The target was a DUF2744 domain-containing protein from Nocardia.

Target sequence: MPVPEQHECDPSNPREAFVWALVGLPGPKQNVPLLVHPNVLEQWSEHLWQLGLRHHPEHQTREWHPPSRGQNHWINGAGRWVEAGTPRPPTVTAPDMAILSHHERAAVVAQLHQAGNLNHLLEAARQAGAADALRQASVGTAAPADEPVNASESGWEPGR

Starting minibinder: SYSEYSYYRFYDIDNNGDDDYYRIELYDKETGDLFAIMIVPSDFTRDEIDDQADYFIDYYFDR

Folding the sequences together gives this model.
């Protein structure tokens, strides 16, 4: 579950107004992150609203940069608060293999082989796949079809 | 599983009785050091807590 970014929040909704602002707060010690589920952040947002707090965009000097590596997930603590206007680093995510051609998939495997440790990566992926299969079975979500995922990530190869 | 290398404690945090949440403290089994705190809604099941902890541990040890 991702944490909503500022532009994804309704500034007039008490449960959304501050969710984006409460992300990535420091934990009790250096190098011990405090990771808060978005539904709890909604409770905290409403609490602040009920105390009379309102966001004043004209005073905002910081902005959130979500993690540039891995998925945008509430547990991924690699995001950063930076000075407003700082350019975002490029996002690195794993591509959806289902939308790649056979040739593109073969190229990915060849690059992994050249990088080394392919057997170690396959073992790690196997362990992760078993965990995902258990979570998907408990939710009852169907596997993704061969349909496009989204234009910003697809690298869609129409072949047509 | 990464749960073989870590354990967690969780606490029921009473926030006015209606909007309770769990505080989950993750510890390294070998050193006993606290390395993360997670805050989740109190309606999370044990399986959901385990899934979130496992997801974080995978991320933490993959860095």
């Amino acid at each position: 579950m991702p944490v909503p970014e500022q532009h994804e929040c309704d500034p007039s909704n008490p449960r959304e107004a501050f969710v984006w602002a409460l992300v990535g707060l420091p934990g009790p010690k250096q190098n011990v992150p405090l990771l808060v589920h978005p539904n709890v952040l909604e409770q905290w947002s409403e609490h602040l609203w009920q105390l009379g707090l309102r966001h004043h965009p004209e005073h905002q000097t910081r902005e959130w940069h979500p993690p540039s590596r891995g998925q945008n997930h509430w547990i991924n603590g690699a995001g950063r608060w930076v000075e407003a206007g700082t350019p975002r680093p490029p996002t690195v995510t794993a591509p959806d293999m289902a939308i790649l051609s056979h040739h593109e998939r073969a190229a990915v495997v060849a690059q992994l082989h050249q990088a080394g440790n392919l057997n170690h990566l396959l073992e790690a992926a196997r362990q992760a796949g078993a965990a995902d299969a258990l979570r998907q079975a408990s939710v009852g979500t169907a596997a993704p079809a061969d349909e496009p995922v989204n234009a910003s990530e697809s690298g869609w190869e129409p072949g047509r | 599983s990464y749960s073989e290398y870590s354990y967690y404690r969780f606490y029921d945090i009473d926030n006015n009785g209606d909007d309770d949440y769990y505080r989950i403290e993750l510890y390294d089994k070998e050193t006993g050091d606290l390395f993360a705190i997670m805050i989740v809604p109190s309606d999370f099941t044990r399986d959901e807590i385990d899934d979130q902890a496992d997801y974080f541990i995978d991320y933490y040890f993959d860095r």

Every structure and outcome here was computed, and none was confirmed by experiment.

If the change M38P was made, the binder was predicted to bind far worse than the starting design, which remained the current lead. M38, in the binder's third strand, had rested against target L35 and W74, whereas the variant could not be placed reliably. Proline lacks an amide hydrogen and restricts the backbone, so it probably distorted a strand whose neighboring residues, I37 and I39, hydrogen-bonded to the target's backbone.

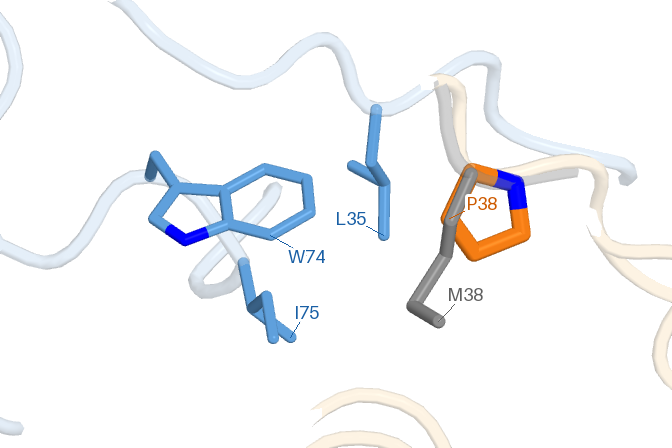
M38P on the earlier design's pose, with the old side chain gray, the new one orange, and target L35, W74 and I75 blue. Throughout, dashed lines are the polar contacts of just the one model drawn; a bond that most other predictions lack is treated as absent in the text.

The modeled complex suggested that L34I/V40T/F44L/Y55K loosened binding relative to the current lead, and the set was dropped. Binder T40 preserved the contact with target W74, but I34 only grazed target V32, L44 lost target H37, and K55 kept target I75 while losing H73. The binder also shifted, and its Y59 hydrogen-bonded to target Q71 instead of N76. Removing two aromatic rings may have thinned the packing, although no single change could be blamed.

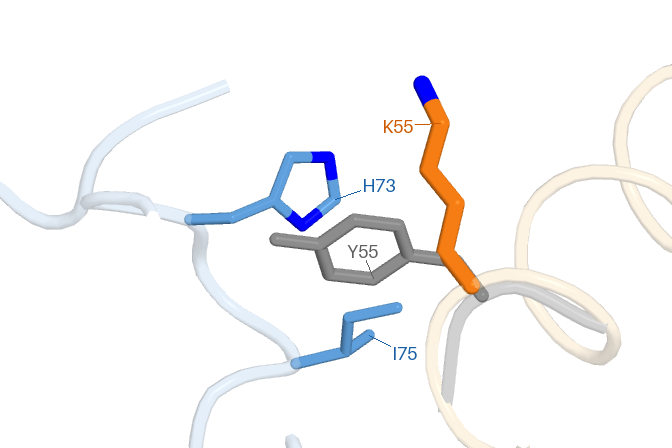
Y55K beside target H73 and I75, with the old binder laid onto the new pose.

Versus the current lead, the D12F variant was predicted to be the stronger binder, and it became the new lead. D12, in the binder's first strand, had no stable partner, and F12 merely brushed W156 near the target's C-terminus. As the pose moved, binder Y21 lost target V40, and binder Q52 lost both its hydrogen bond to target W74 and its contact with I75. Phenylalanine may suit a tryptophan neighbor better than aspartate does, but so faint a contact hardly explained the gain.

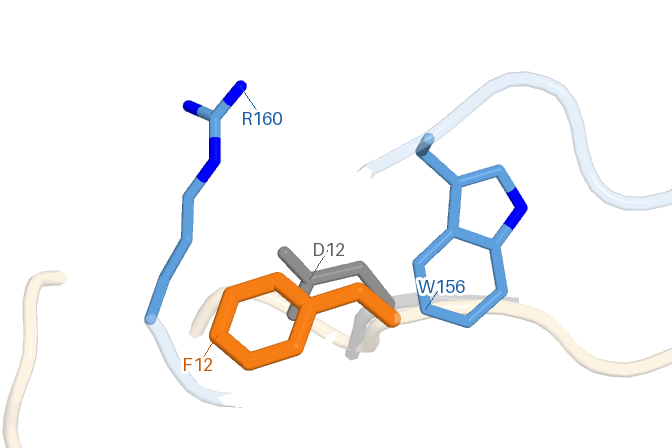
D12F with target W156 and R160, the old binder superimposed on the new pose.

Following D18M, the complex showed impaired predicted binding, and the current lead was retained. Binder D18 had sat in a loop without a lasting target contact. Methionine reached W44 and H47 on a target helix, and binder D19 settled against target Q43 as the pose shifted. These added contacts did not account for the loss, which showed that touching more of the target need not improve a design.

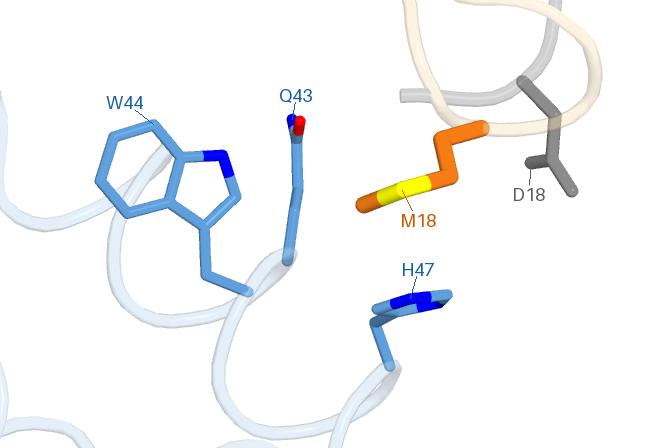
D18M near target Q43, W44 and H47, with the old binder laid onto the new pose.

If R9Y/F10A/D19M/P41A was introduced, the binder was expected to bind far worse than the current lead, so the set was discarded. In the lead, binder F10 lay against target W156 and binder P41 against target H37 and V40, while R9 and D19 lightly touched target E153 and Q43, respectively. The variant had no dependable pose. The two alanines may have removed useful packing, but their effects could not be separated from the other changes.

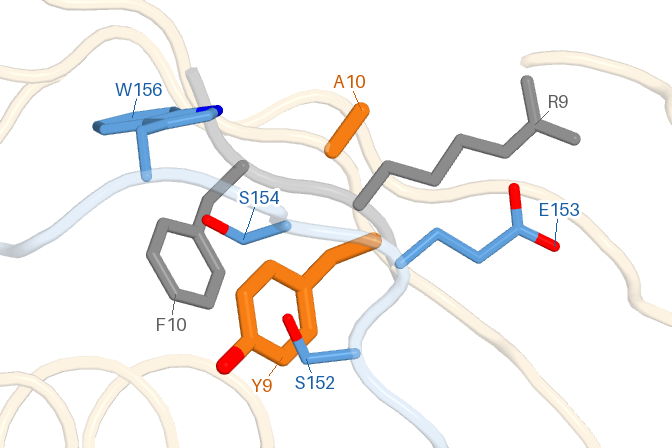
R9Y/F10A on the earlier design's pose, with target S152, E153, S154 and W156.

Modeling suggested that F56L weakened binding compared with the current lead, which kept its phenylalanine. From the binder's helix, both side chains contacted target L35 and I75. In the shifted pose, binder Q52 even regained its hydrogen bond to target W74 and its contact with I75. Since position 56 kept the same partners, a plausible inference was that the larger, flat ring filled this hydrophobic patch better than leucine.

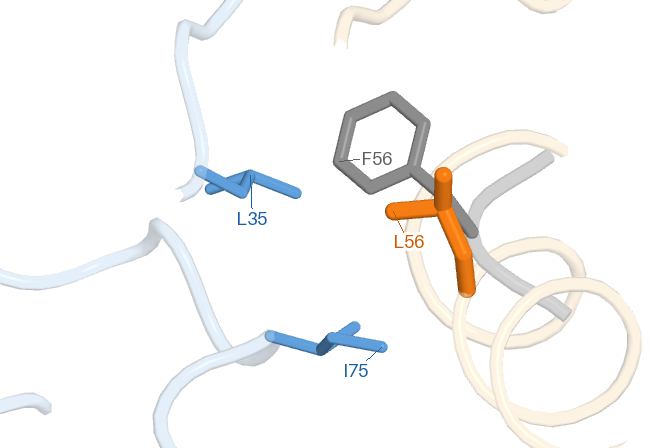
F56L beside target L35 and I75.

Against the current lead, the S3D variant was predicted to be about as good a binder, and it was not adopted. S3, in the binder's N-terminal loop, had no regular partner, and aspartate only skimmed target N150 after a shift in pose. This position appeared to contribute little with either small polar residue.

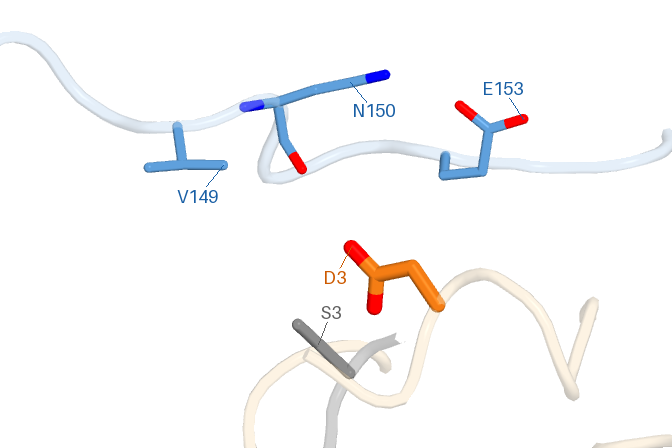
S3D with target V149, N150 and E153.

After Y2N/F10V/R46E/D62N, computed binding was essentially unchanged, and the current lead stood. Binder position 2 still had no steady contact, and V10 met target W156 as F10 had. In the binder's helix, E46 replaced arginine's glancing contact with target P158 by packing and a hydrogen bond to W156, while N62 reached target H120. The pose shifted, and binder I49 also met W156. Together, these extra contacts brought no net benefit.

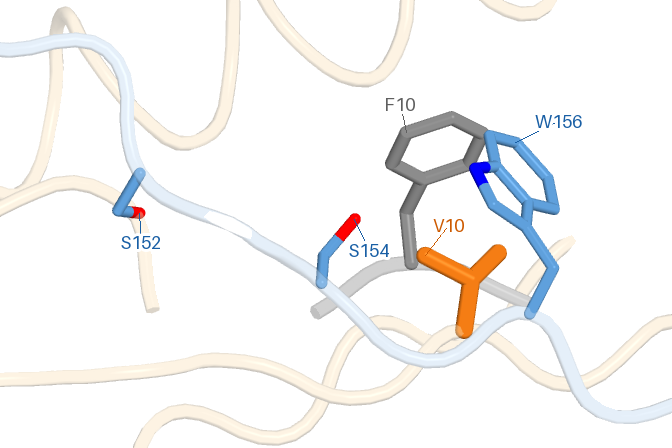
F10V with target S152, S154 and W156.

If R9Y was made alone, the binder was predicted to bind worse than the current lead, and the change was rejected. This first-strand position exchanged a marginal contact with target E153 for one with E147. The binder moved, bringing its Y7 against target P144 and its Y21 against target V40. The contacts offered no clear explanation. The loss was smaller than with R9Y/F10A/D19M/P41A, suggesting that the other changes in that set had added to the damage.

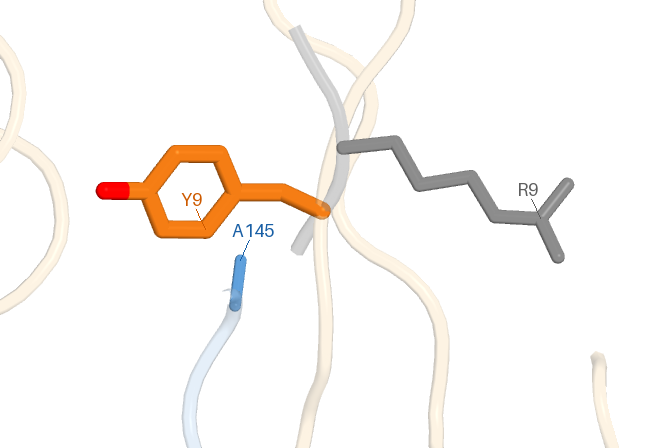
R9Y near target A145, with the old binder laid onto the new pose.

The model indicated that Y2H/F12V/I37L/P41E greatly loosened binding relative to the current lead, which was kept. No trustworthy pose emerged. Binder Y2 and F12 had made little or no contact, but I37 had packed against target P28 and L34 and formed backbone hydrogen bonds with P33 and L35. Binder P41 had lain against target H37 and V40. The changes at 37 and 41 were therefore the likelier causes, particularly a charge placed beside a hydrophobic valine, though this variant isolated neither.

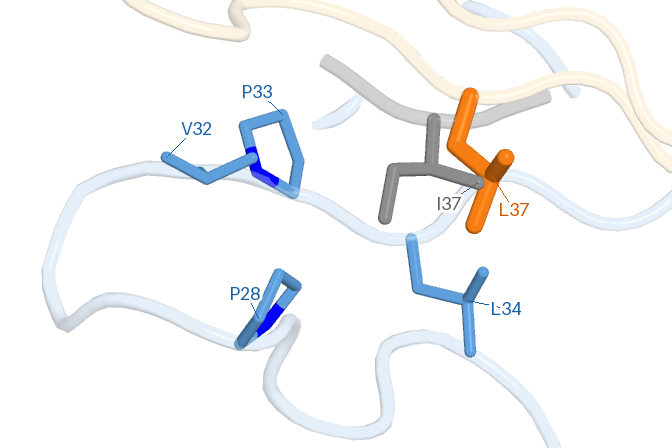
I37L on the earlier design's pose, with target P28, V32, P33 and L34.

Compared with the current lead, the R9D/F10V/L34E/Q52E variant was predicted to be the stronger binder, and all four changes were carried forward alongside D12F. In a binder loop, E34 kept leucine's contact with target V32 and added a salt bridge to target K29. Meanwhile the pose shifted, binder D9 and V10 had no stable partners, and binder E52 only grazed target W74. Glutamate can pack through its methylene groups while pairing its charge with lysine, which made E34 an attractive explanation, but it was never tested alone.

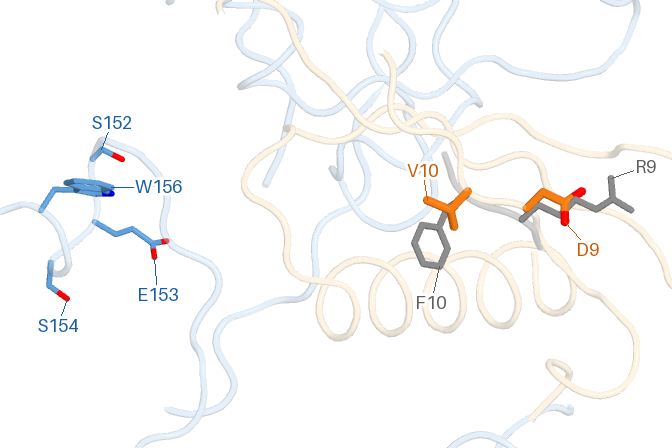
R9D/F10V with target S152, E153, S154 and W156.

Following K29R in the binder, the complex showed about the same predicted binding, so the current lead kept its lysine. Although the pose moved, neither residue at this loop position held a contact with the target. Exchanging one positive side chain for another outside the interface apparently mattered little.

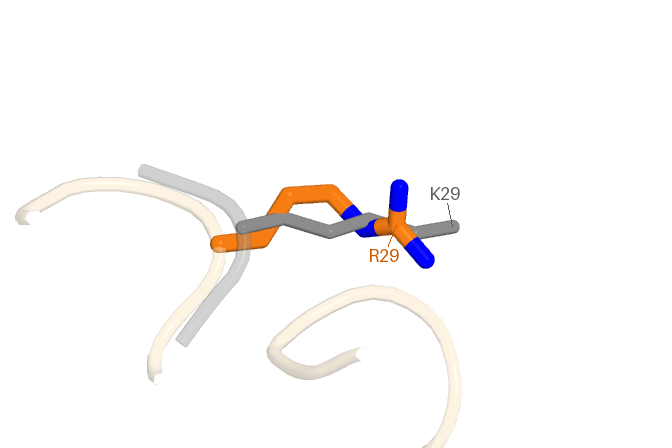
K29R in the binder, with no target residue near enough to draw.

If D50E was made, the binder was expected to bind about as well as the current lead, and the change was left out. The pose shifted, but this position in the binder's helix had no persistent target contact before or after. Glutamate kept the charge, and its extra methylene group found no partner.

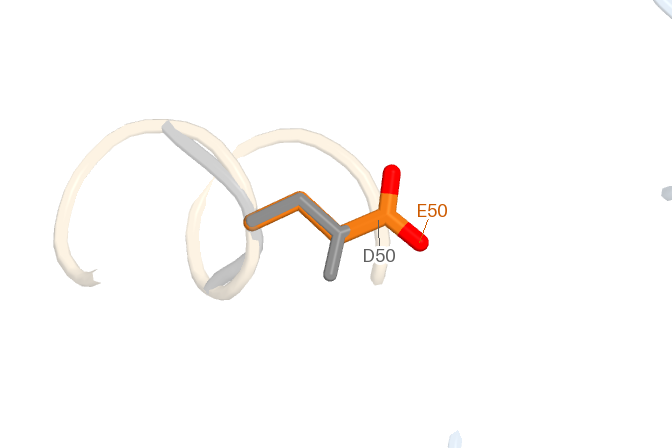
D50E with the old binder laid onto the new pose and no target residue close enough to show.

The prediction for F35H/I37K/P41A/F44V was much looser binding than for the current lead, which stayed in place. Binder F35 had brushed target V32 and P33, binder I37 had nestled among target P28, V32 and L34, and binder P41 and F44 had both contacted target H37. The variant could not be positioned with confidence. Lysine would be costly to bury in the nonpolar patch, and smaller residues at 41 and 44 might uncover H37, so both ends of the strand pairing may have suffered.

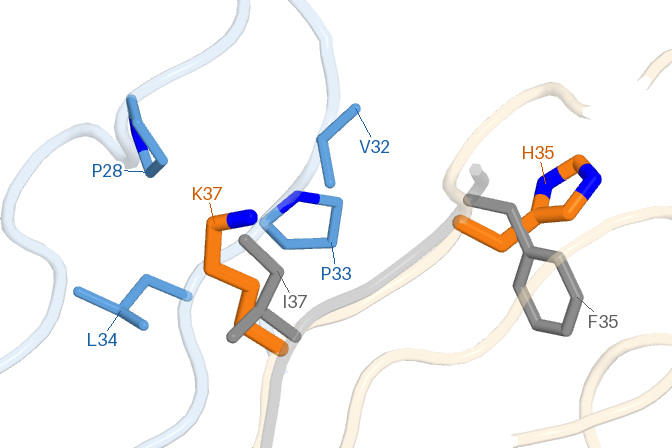
F35H/I37K on the earlier design's pose, with target P28, V32, P33 and L34.

Versus the current lead, the I37L variant was predicted to be the weaker binder, and isoleucine was retained. Leucine preserved the backbone hydrogen bonds to target P33 and L35 and the packing against P28 and L34, but it lost V32 as the pose shifted. Because the two residues are isomers, shape probably mattered: beta-branched isoleucine favors strands and may have fitted this patch more closely. The loss alone fell short of that seen with Y2H/F12V/I37L/P41E on the earlier lead.

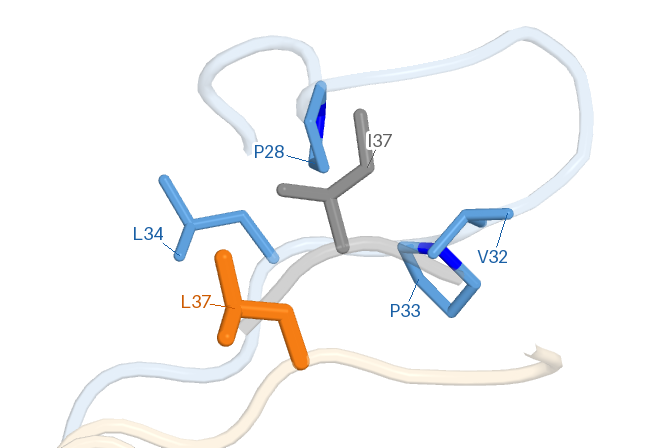
I37L beside target P28, V32, P33 and L34.

Following I37W/V40Y/P41L/E52F, predicted binding was severely impaired relative to the current lead, and the set was discarded. Besides replacing binder I37 and P41, it altered binder V40, which had rested on target W74, and E52, which had lightly touched the same ring. No reliable pose was found. All four replacements were bulkier and may have crowded the paired strands apart, although their individual effects were unknown.

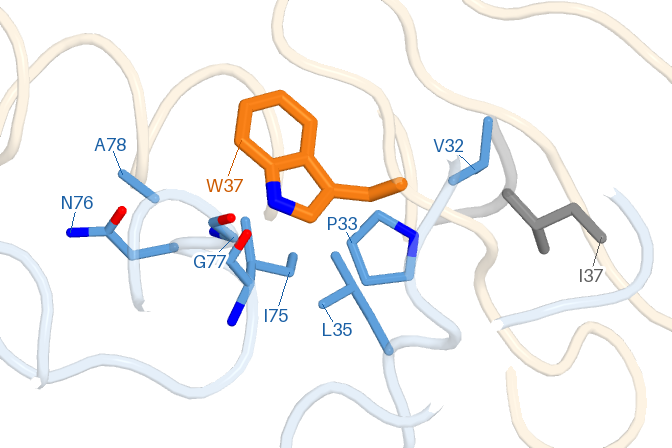
I37W with target V32, P33, L35, I75 and N76 among the residues drawn.

The best design overall carried R9D/F10V/D12F/L34E/Q52E. It had a confidently modeled interface and was predicted to bind far better than the starting design.

Final sequence: SYSEYSYYDVYFIDNNGDDDYYRIELYDKETGDEFAIMIVPSDFTRDEIDDEADYFIDYYFDR

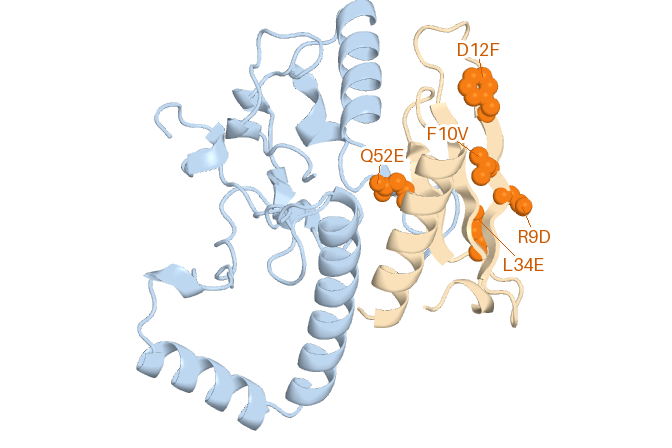
The whole final complex, with the target pale blue, the binder pale orange, and side chains that differ from the start as orange spheres.

For this target, the predictions favored a binder strand paired with the backbone of target P33, L35 and H37 and lined with hydrophobic side chains. Binder position 37 preferred isoleucine even to leucine against target P28, V32 and L34. Binder M38 and V40 covered target W74, while I39, which was never varied, met target L34, V36 and V40. Beyond the strand, binder P41 and F44 lay against target H37. Every variant that replaced P41 fared far worse, though always in company with other changes.

From the binder's helix, the favored design presented aromatic Y55, F56 and Y59 to target I75, with the clearest evidence for a ring at 56. The two tyrosines also hydrogen-bonded to target Q71 and N76, respectively. At the edges, the predictions favored phenylalanine at binder position 12 and, as part of a set, glutamate at 34 facing target K29. They disfavored proline at 38, tyrosine at 9, methionine at 18, and combinations that put charge or bulk at 37 or 41. Extra peripheral contacts did not reliably help, so the safer course was to preserve the strand pairing and the close hydrophobic fit around it.